Researcher: The target is a KANL3/Tex30 alpha/beta hydrolase-like domain-containing protein from unclassified Chloroflexota.

Target sequence: MVGGHSYGGRVASLSAAGAGTNAHGPGRAYAGLVCLSYPLHRPGAPETAVARTAHWPGIACPALLLSGTSDPFARIELLEGAMPLLPGGRLVTYPRLGHTLKPVMADALDRVAAFLAELDAAGMT

Starting nanobody, numbered sequentially along the chain: QVQLQESGGGLVQAGGSLRLSCAASEHTEDIVAYGWFRQAPGKEREFVAAINWNDDITYYADSVKGRFTISRDNAKRTQYLQMSSLKPEDTAVYYCAALARERYGDHYYSETYWGQGTQVTVSS

The two are predicted to dock like this:
Amino acid sequence: MVGGHSYGGRVASLSAAGAGTNAHGPGRAYAGLVCLSYPLHRPGAPETAVARTAHWPGIACPALLLSGTSDPFARIELLEGAMPLLPGGRLVTYPRLGHTLKPVMADALDRVAAFLAELDAAGMT
Amino acid sequence: QVQLQESGGGLVQAGGSLRLSCAASEHTEDIVAYGWFRQAPGKEREFVAAINWNDDITYYADSVKGRFTISRDNAKRTQYLQMSSLKPEDTAVYYCAALARERYGDHYYSETYWGQGTQVTVSS
């Protein structure tokens, strides 16, 4: 299991992509990936999203992303448009929240806990 | 429930072209992105292309850049993959994908729905 908030989540996703590219057949290095407020692009520079998602197709494990819809580091349209790059990607978004999820952290952690329970039930942890 | 149906696959000579289509059924979810994946025999499913619903921001696998073009027609709930300069290594089952979003109380939840696949075979 690997994950993080913001930059830490991006570092975790790079690690998950490297582990996935080493697998033959069903092998994997991580049971899942969780990213809170993935920094999809620089504010005001939405084109940087392409580089910051280039490794996403190599992430073979289930992935849960949680973001606010007003995050200047992840325009919601671009984030949703990039999600198909993740074969096992799932997305939770919170209306009108920015880069921090503090106002909804209890719910965000409930979504993470449910995701981890699903992975555990599937024998992936 | 979003249901997706691919069409346009078939047999083509190397250097040829094909256009794949993927139509979404009538549905209650909001489709917010489209994509294509492919799976060759004995290999894992790999990403090909993606496009969002609201603009023309596109993503392509390096192996298809400059040869394949993804597009959409929102009025028809349909996406397309124009494949040009086809190579034998493009031979695969091609799957369309759509990210569908629903509201759940204080948040939205999105996941990807898949079509059944269409075979593309590129002969030497």
């Amino acid at each position: 299991m690997v994950g993080g908030h913001s930059y830490g989540g991006r570092v975790a996703s790079l690690s998950a992509a490297g582990a996935g590219t080493n697998a033959h057949g069903p092998g994997r290095a991580y049971a899942g990936l969780v990213c809170l407020s993935y920094p999809l692009h620089r504010p005001g520079a939405p084109e940087t999203a392409v580089a910051r998602t280039a490794h996403w197709p190599g992430i073979a494990c289930p992935a849960l992303l949680l973001s606010g819809t007003s995050d200047p580091f992840a325009r919601i349209e671009l984030l949703e448009g990039a999600m198909p790059l993740l074969p096992g990607g799932r997305l939770v978004t919170y209306p009108r929240l920015g880069h921090t999820l503090k106002p909804v952290m209890a719910d965000a952690l409930d979504r993470v806990a449910a995701f981890l329970a699903e992975l555990d039930a599937a024998g992936m942890t | 429930q979003v249901q997706l149906q691919e069409s346009g696959g078939g047999l083509v000579q190397a250097g040829g072209s094909l256009r794949l289509s993927c139509a979404a059924s009538e549905h209650t979810e909001d489709i917010v992105a489209y994509g294509w994946f492919r799976q060759a025999p004995g290999k894992e499913r790999e990403f090909v292309a993606a496009i969002n619903w609201n603009d023309d921001i596109t993503y392509y696998a390096d192996s298809v850049k400059g040869r394949f073009t993804i597009s959409r027609d929102n009025a028809k709930r349909t996406q397309y993959l124009q494949m040009s300069s086809l190579k034998p290594e493009d031979t695969a089952v091609y799957y369309c994908a759509a990210l569908a979003r629903e509201r759940y109380g204080d948040h939205y939840y999105s996941e990807t729905y898949w079509g059944q696949g269409t075979q593309v075979t590129v002969s030497s």

Modeller: All structures and outcomes here are predictions, not experimental results.

Researcher: Is the Y109W variant predicted to bind the target more strongly?

Modeller: No, predicted binding is far weaker. Tyr109, in the binder's CDR3, rests against the target's Arg90 and Val92. With tryptophan no reliable pose emerges, so the larger ring may not fit along that strand.

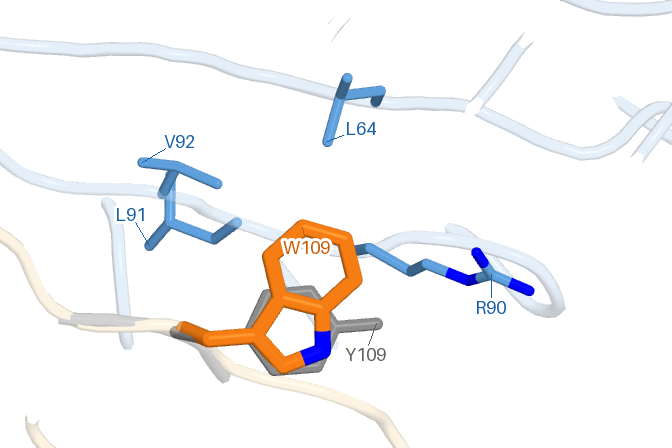
Y109W near Arg90 and Val92, with the old side chain gray, the new one orange and target residues blue. Throughout, dashed lines are the polar contacts of just the one model drawn; some don't hold up in repeat predictions, and the text doesn't count them.

Researcher: I'm worried A33L might wreck binding. Should I be?

Modeller: Yes, binding is predicted to worsen sharply. Ala33 in CDR1 meets a target helix at Gly81 and Pro84. The variant cannot be placed with confidence, perhaps because only a small side chain fits there.

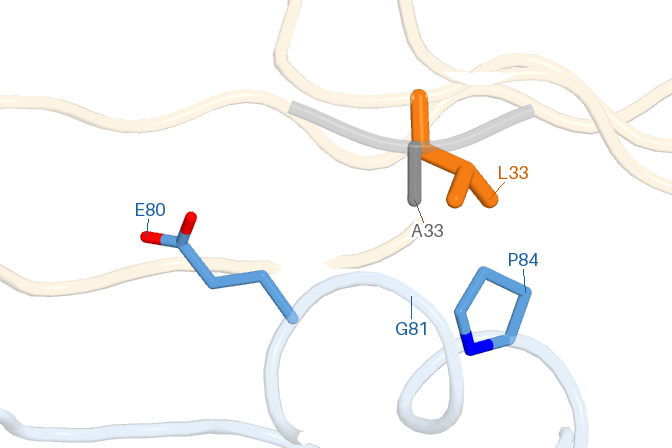
A33L beside target Glu80, Gly81 and Pro84.

Researcher: Does V32I+Y108P weaken or strengthen binding?

Modeller: It greatly weakens predicted binding and leaves the pose uncertain. Binder Val32 touches target Glu80, while Tyr108 lies against target Pro95 and shares a backbone hydrogen bond with Thr93. Proline could disturb that pairing, though either replacement may be responsible.

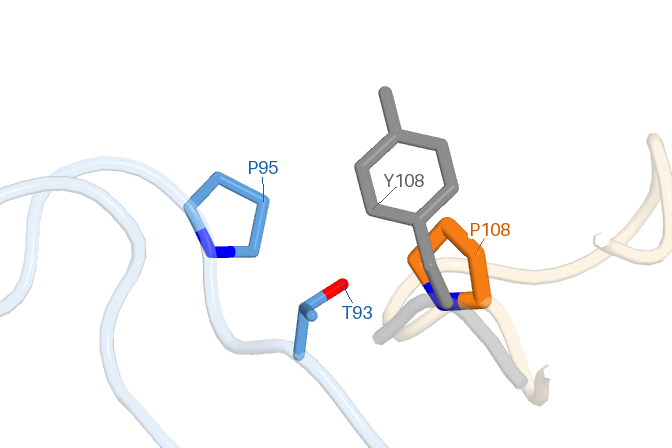
Y108P beside target Thr93 and Pro95.

Researcher: Could you tell me whether Y59R+H107Y improves affinity?

Modeller: Yes, predicted affinity improves, and this becomes the parent sequence. In CDR2, Arg59 keeps tyrosine's contact with target Leu85 but loses Ala82. In CDR3, Tyr107 retains histidine's contacts with target Val92, Tyr94 and Arg111, reaches target Asp107, and adds a hydrogen bond to that arginine. Its longer reach plausibly helps, but neither replacement is seen alone.

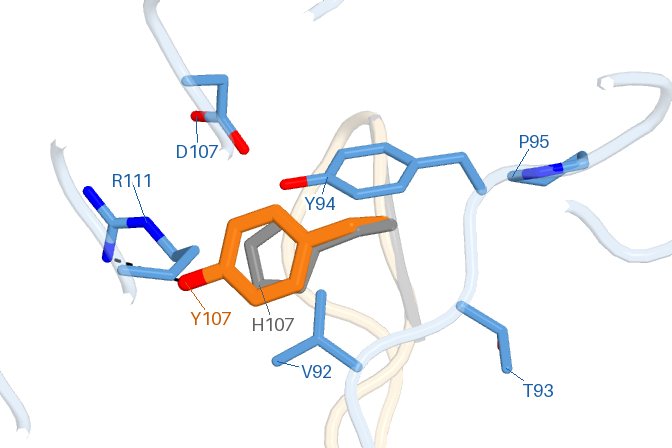
H107Y among target Val92, Tyr94, Asp107 and Arg111.

Researcher: Is the S110V variant predicted to bind more strongly than this parent sequence?

Modeller: No, it is predicted to bind much more weakly. Valine keeps binder Ser110's backbone hydrogen bond with target Leu91 and also packs against it. Elsewhere, binder Tyr108 gains a hydrogen bond to target Glu80, but Leu99 leaves that glutamate and Asn52 loses its bond to target Glu77. The branched side chain may shift how the nanobody sits.

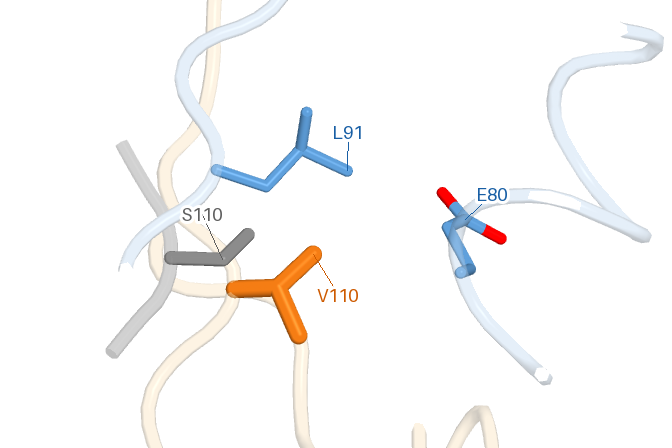
S110V with target Glu80 and Leu91.

Researcher: Should I worry that L99F+Y107L might damage binding?

Modeller: Yes, a large loss is predicted, with no dependable pose. Leu99 in CDR3 sits against target Glu80 and Met83, where phenylalanine may be too bulky. Leucine at binder position 107 also lacks the hydroxyl for bonding to target Arg111.

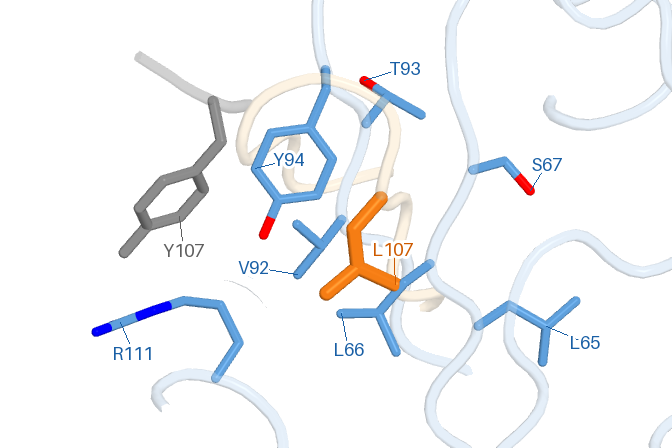
Y107L near target Val92, Tyr94 and Arg111.

Researcher: Does Y107E+Y109T weaken or strengthen binding?

Modeller: It weakens modelled binding severely. Both binder tyrosines lean on target Val92, so removing their rings probably strips packing from that strand. The new contacts are too uncertain to describe.

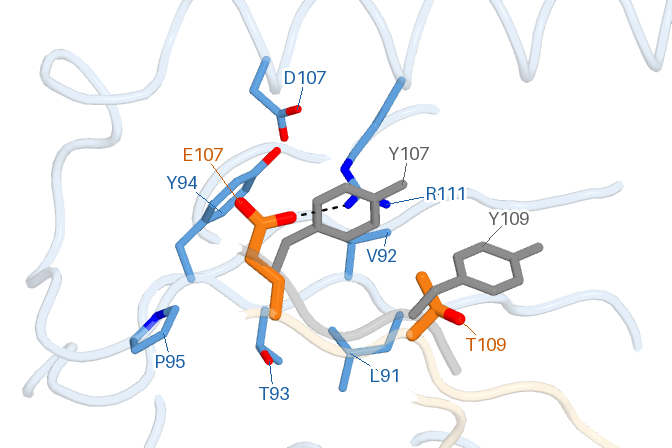
Y107E+Y109T around target Val92, Tyr94, Asp107 and Arg111.

Researcher: Can you say whether Y108L improves affinity?

Modeller: It doesn't: computed affinity drops steeply, and the pose is unresolved. Leucine could in principle keep the backbone bond to target Thr93, which suggests that the side chain beside target Pro95 matters too.

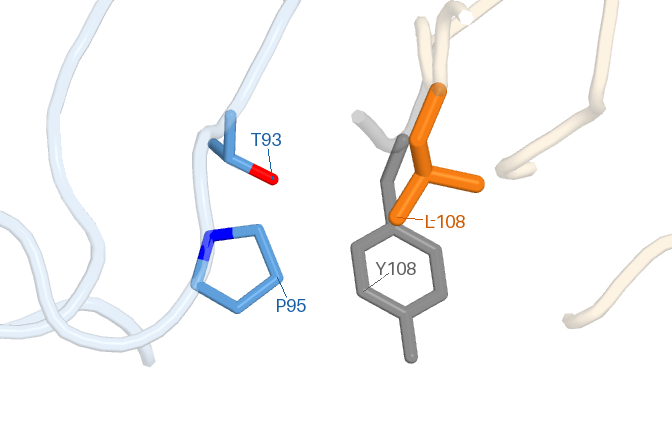
Y108L beside target Thr93 and Pro95.

Researcher: Is the Y34L+S110G variant expected to bind more strongly?

Modeller: No, it is expected to bind far more weakly, with no clear placement. Binder Tyr34 only grazes target Pro84, but may support CDR1. Glycine could loosen the backbone that pairs with target Leu91. The two effects cannot be separated.

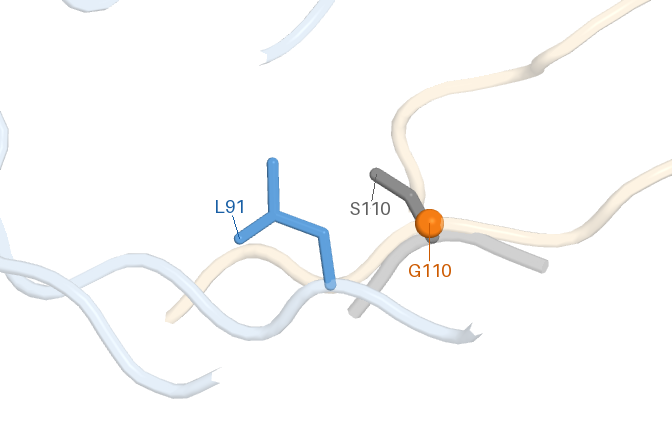
S110G beside target Leu91.

Researcher: I'm concerned R59F+Y107E might spoil binding. Should I be?

Modeller: Yes, predicted binding is much worse, and no trustworthy pose remains. Binder Arg59 touches target Leu85, and phenylalanine's effect there is unknown. Glutamate removes the Tyr107 ring and could be repelled by target Asp107, despite the target's nearby Arg111.

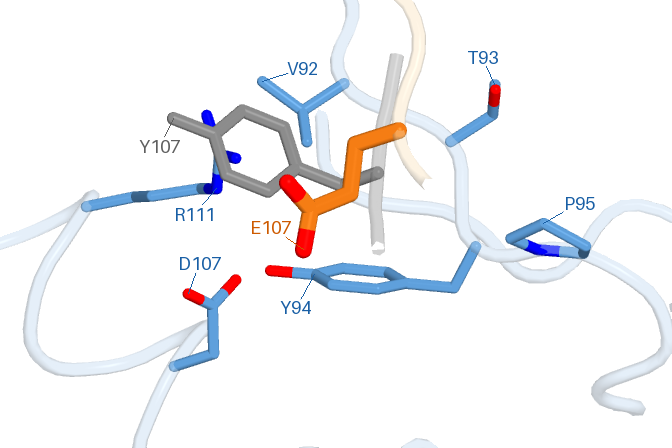
Y107E among target Val92, Tyr94, Asp107 and Arg111.

Researcher: Does D106M+T112R weaken or strengthen binding?

Modeller: Neither; predicted binding is steady, so the parent sequence stays. Both original CDR3 residues only skim the target. Met106 now meets target Asp107, while Arg112 touches target Pro84 and hydrogen bonds to the backbones of Met83, Leu86 and Pro87. Binder Phe37 and Trp114 lose contact with target Leu85 and Pro87 respectively, possibly offsetting those gains.

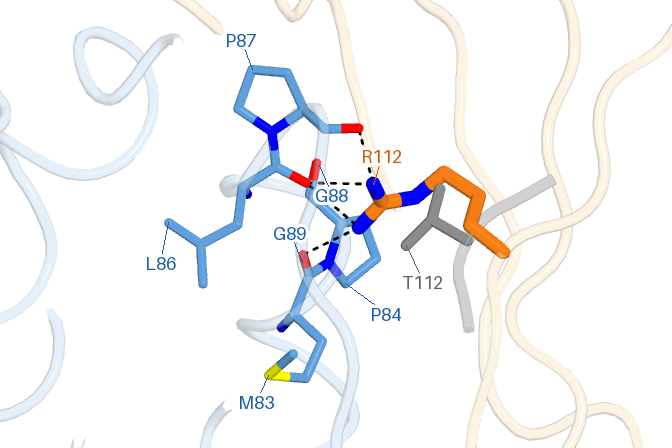
T112R beside target Met83, Pro84, Leu86 and Pro87.

Researcher: Could you tell me whether G35V+Y108A improves affinity?

Modeller: No, predicted affinity falls a long way, and the pose is unreliable. Binder Gly35 brushes target Pro84, so valine may crowd that spot, while alanine removes the ring lying on target Pro95.

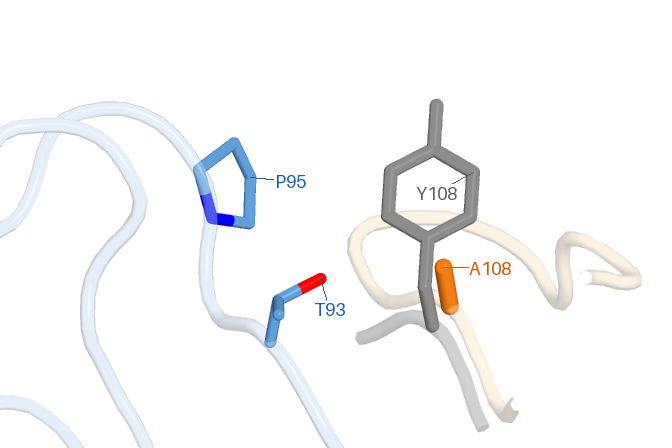
Y108A beside target Thr93 and Pro95.

Researcher: Is V32I on its own predicted to bind more strongly?

Modeller: No, modelled binding is far weaker. Isoleucine touches target Glu80 just as valine does, so the contacts don't explain why one extra carbon in CDR1 costs so much.

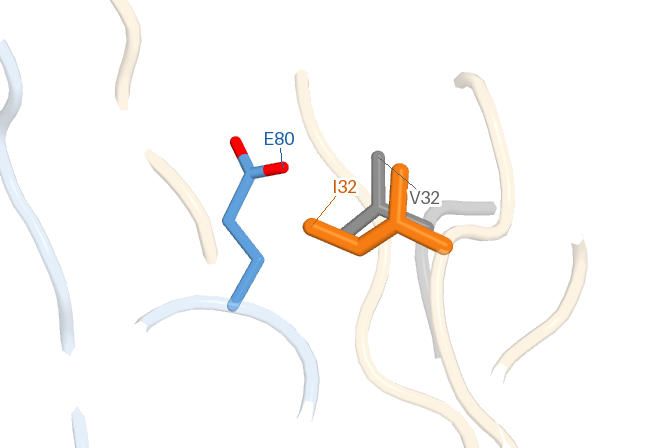
V32I beside target Glu80.

Researcher: Should I be worried about Y107K harming binding?

Modeller: Yes, binding is predicted to worsen. Lysine forms a salt bridge with target Asp107 and still touches Tyr94 and Arg111, but loses the Val92 contact and the hydrogen bond to Arg111. The charge pair apparently cannot make up for tyrosine's ring and hydroxyl.

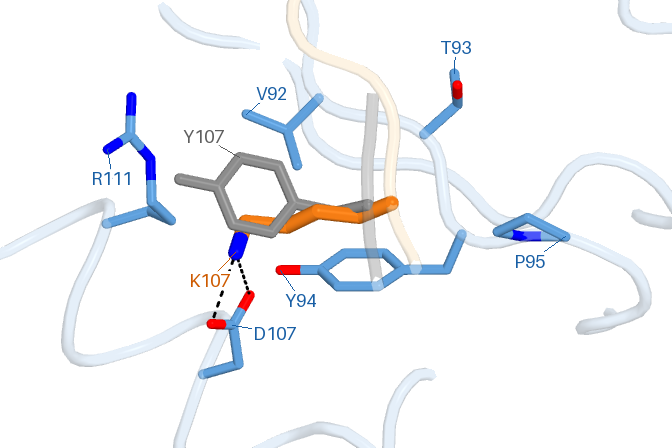
Y107K among target Val92, Tyr94, Asp107 and Arg111.

Researcher: Does G35L+S110A weaken or strengthen binding?

Modeller: It weakens computed binding drastically, leaving no credible pose. Alanine could still pair with target Leu91 through its backbone, whereas leucine adds considerable bulk near target Pro84. Crowding is plausible, though losing serine's hydroxyl may also matter.

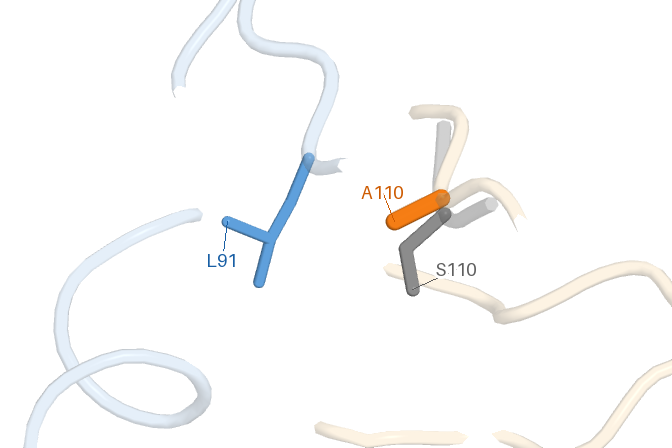
S110A beside target Leu91.

Researcher: I'd like to know whether Y108E+E111Q improves affinity.

Modeller: No, predicted affinity is steady, and neither replacement is kept. Binder Glu108 holds the backbone bond with target Thr93 but loses the packing on Pro95. Binder Gln111, like glutamate, hardly reaches target Gly89 and Arg90, and Arg59 picks up target Ala82. The Tyr108 ring seems dispensable in this combination, and the contacts don't show why leucine fares so differently.

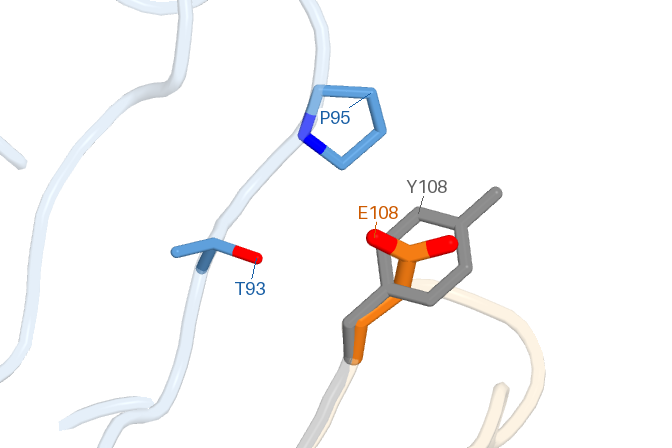
Y108E beside target Thr93 and Pro95.

Researcher: Is the V32A+E111R variant predicted to bind more strongly?

Modeller: Yes, predicted binding is stronger, and both replacements enter the parent sequence. Binder Ala32 maintains the contact with target Glu80 using less bulk. Binder Arg111 brings a positive charge close to target Arg90, normally unfavorable, yet binder Tyr109 gains a hydrogen bond to that same Arg90. The smaller side chain or the new bond may help, but neither replacement can take sole credit.

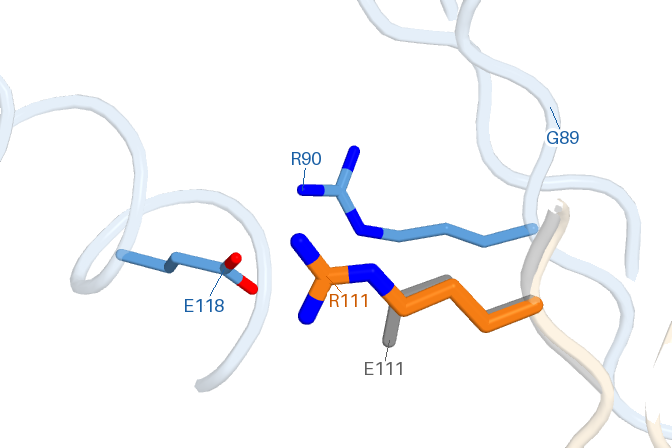
E111R near target Gly89, Arg90 and Glu118.

Researcher: I'm worried T112L might wreck binding. Should I be?

Modeller: No, it is predicted to enhance binding, and it is kept. In the current parent sequence, Thr112 has a backbone hydrogen bond with target Gly89. Leucine exchanges that for packing against target Pro84 and Pro87, whose nonpolar rings probably suit its hydrophobic side chain.

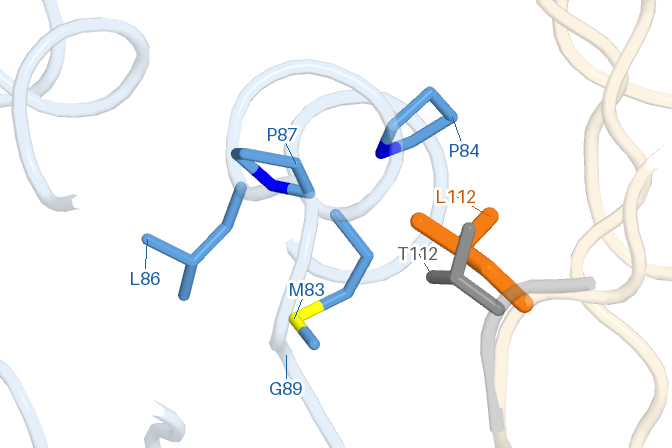
T112L beside target Pro84, Pro87 and Gly89.

Researcher: Which design is best overall?

Modeller: The one carrying V32A+Y59R+H107Y+E111R+T112L. It is predicted to bind far better than the starting nanobody, with a confidently modelled interface.

Final sequence: QVQLQESGGGLVQAGGSLRLSCAASEHTEDIAAYGWFRQAPGKEREFVAAINWNDDITRYADSVKGRFTISRDNAKRTQYLQMSSLKPEDTAVYYCAALARERYGDYYYSRLYWGQGTQVTVSS

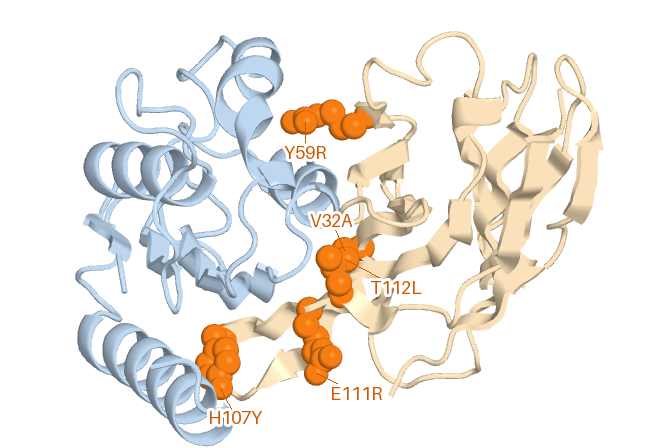
The final complex, with the target pale blue, the binder pale orange and side chains that differ from the start as orange spheres.

Researcher: What does this target want from a binder?

Modeller: The predictions favor a CDR3 that pairs with the target's strand, the backbones of binder positions 108 and 110 bonding to Thr93 and Leu91. They favor serine at 110 and tyrosines at 107 and 109, which cover target Val92 and hydrogen bond to target Arg111 and Arg90 respectively.

Against the target's helix, they favor small side chains at binder positions 32 and 33, with hydrophobic Phe37, Phe47 and Leu112 around target Pro84. Binder Asn52 bonds to target Glu77, Leu99 packs against target Met83, and Arg101 forms a salt bridge with target Glu80, though their individual contributions are unknown.

The predictions argue against extra bulk at binder positions 32, 33 and 109, valine at 110, leucine at 108 and lysine at 107. Enlarging Gly35 also looks risky, although that evidence comes only from paired replacements.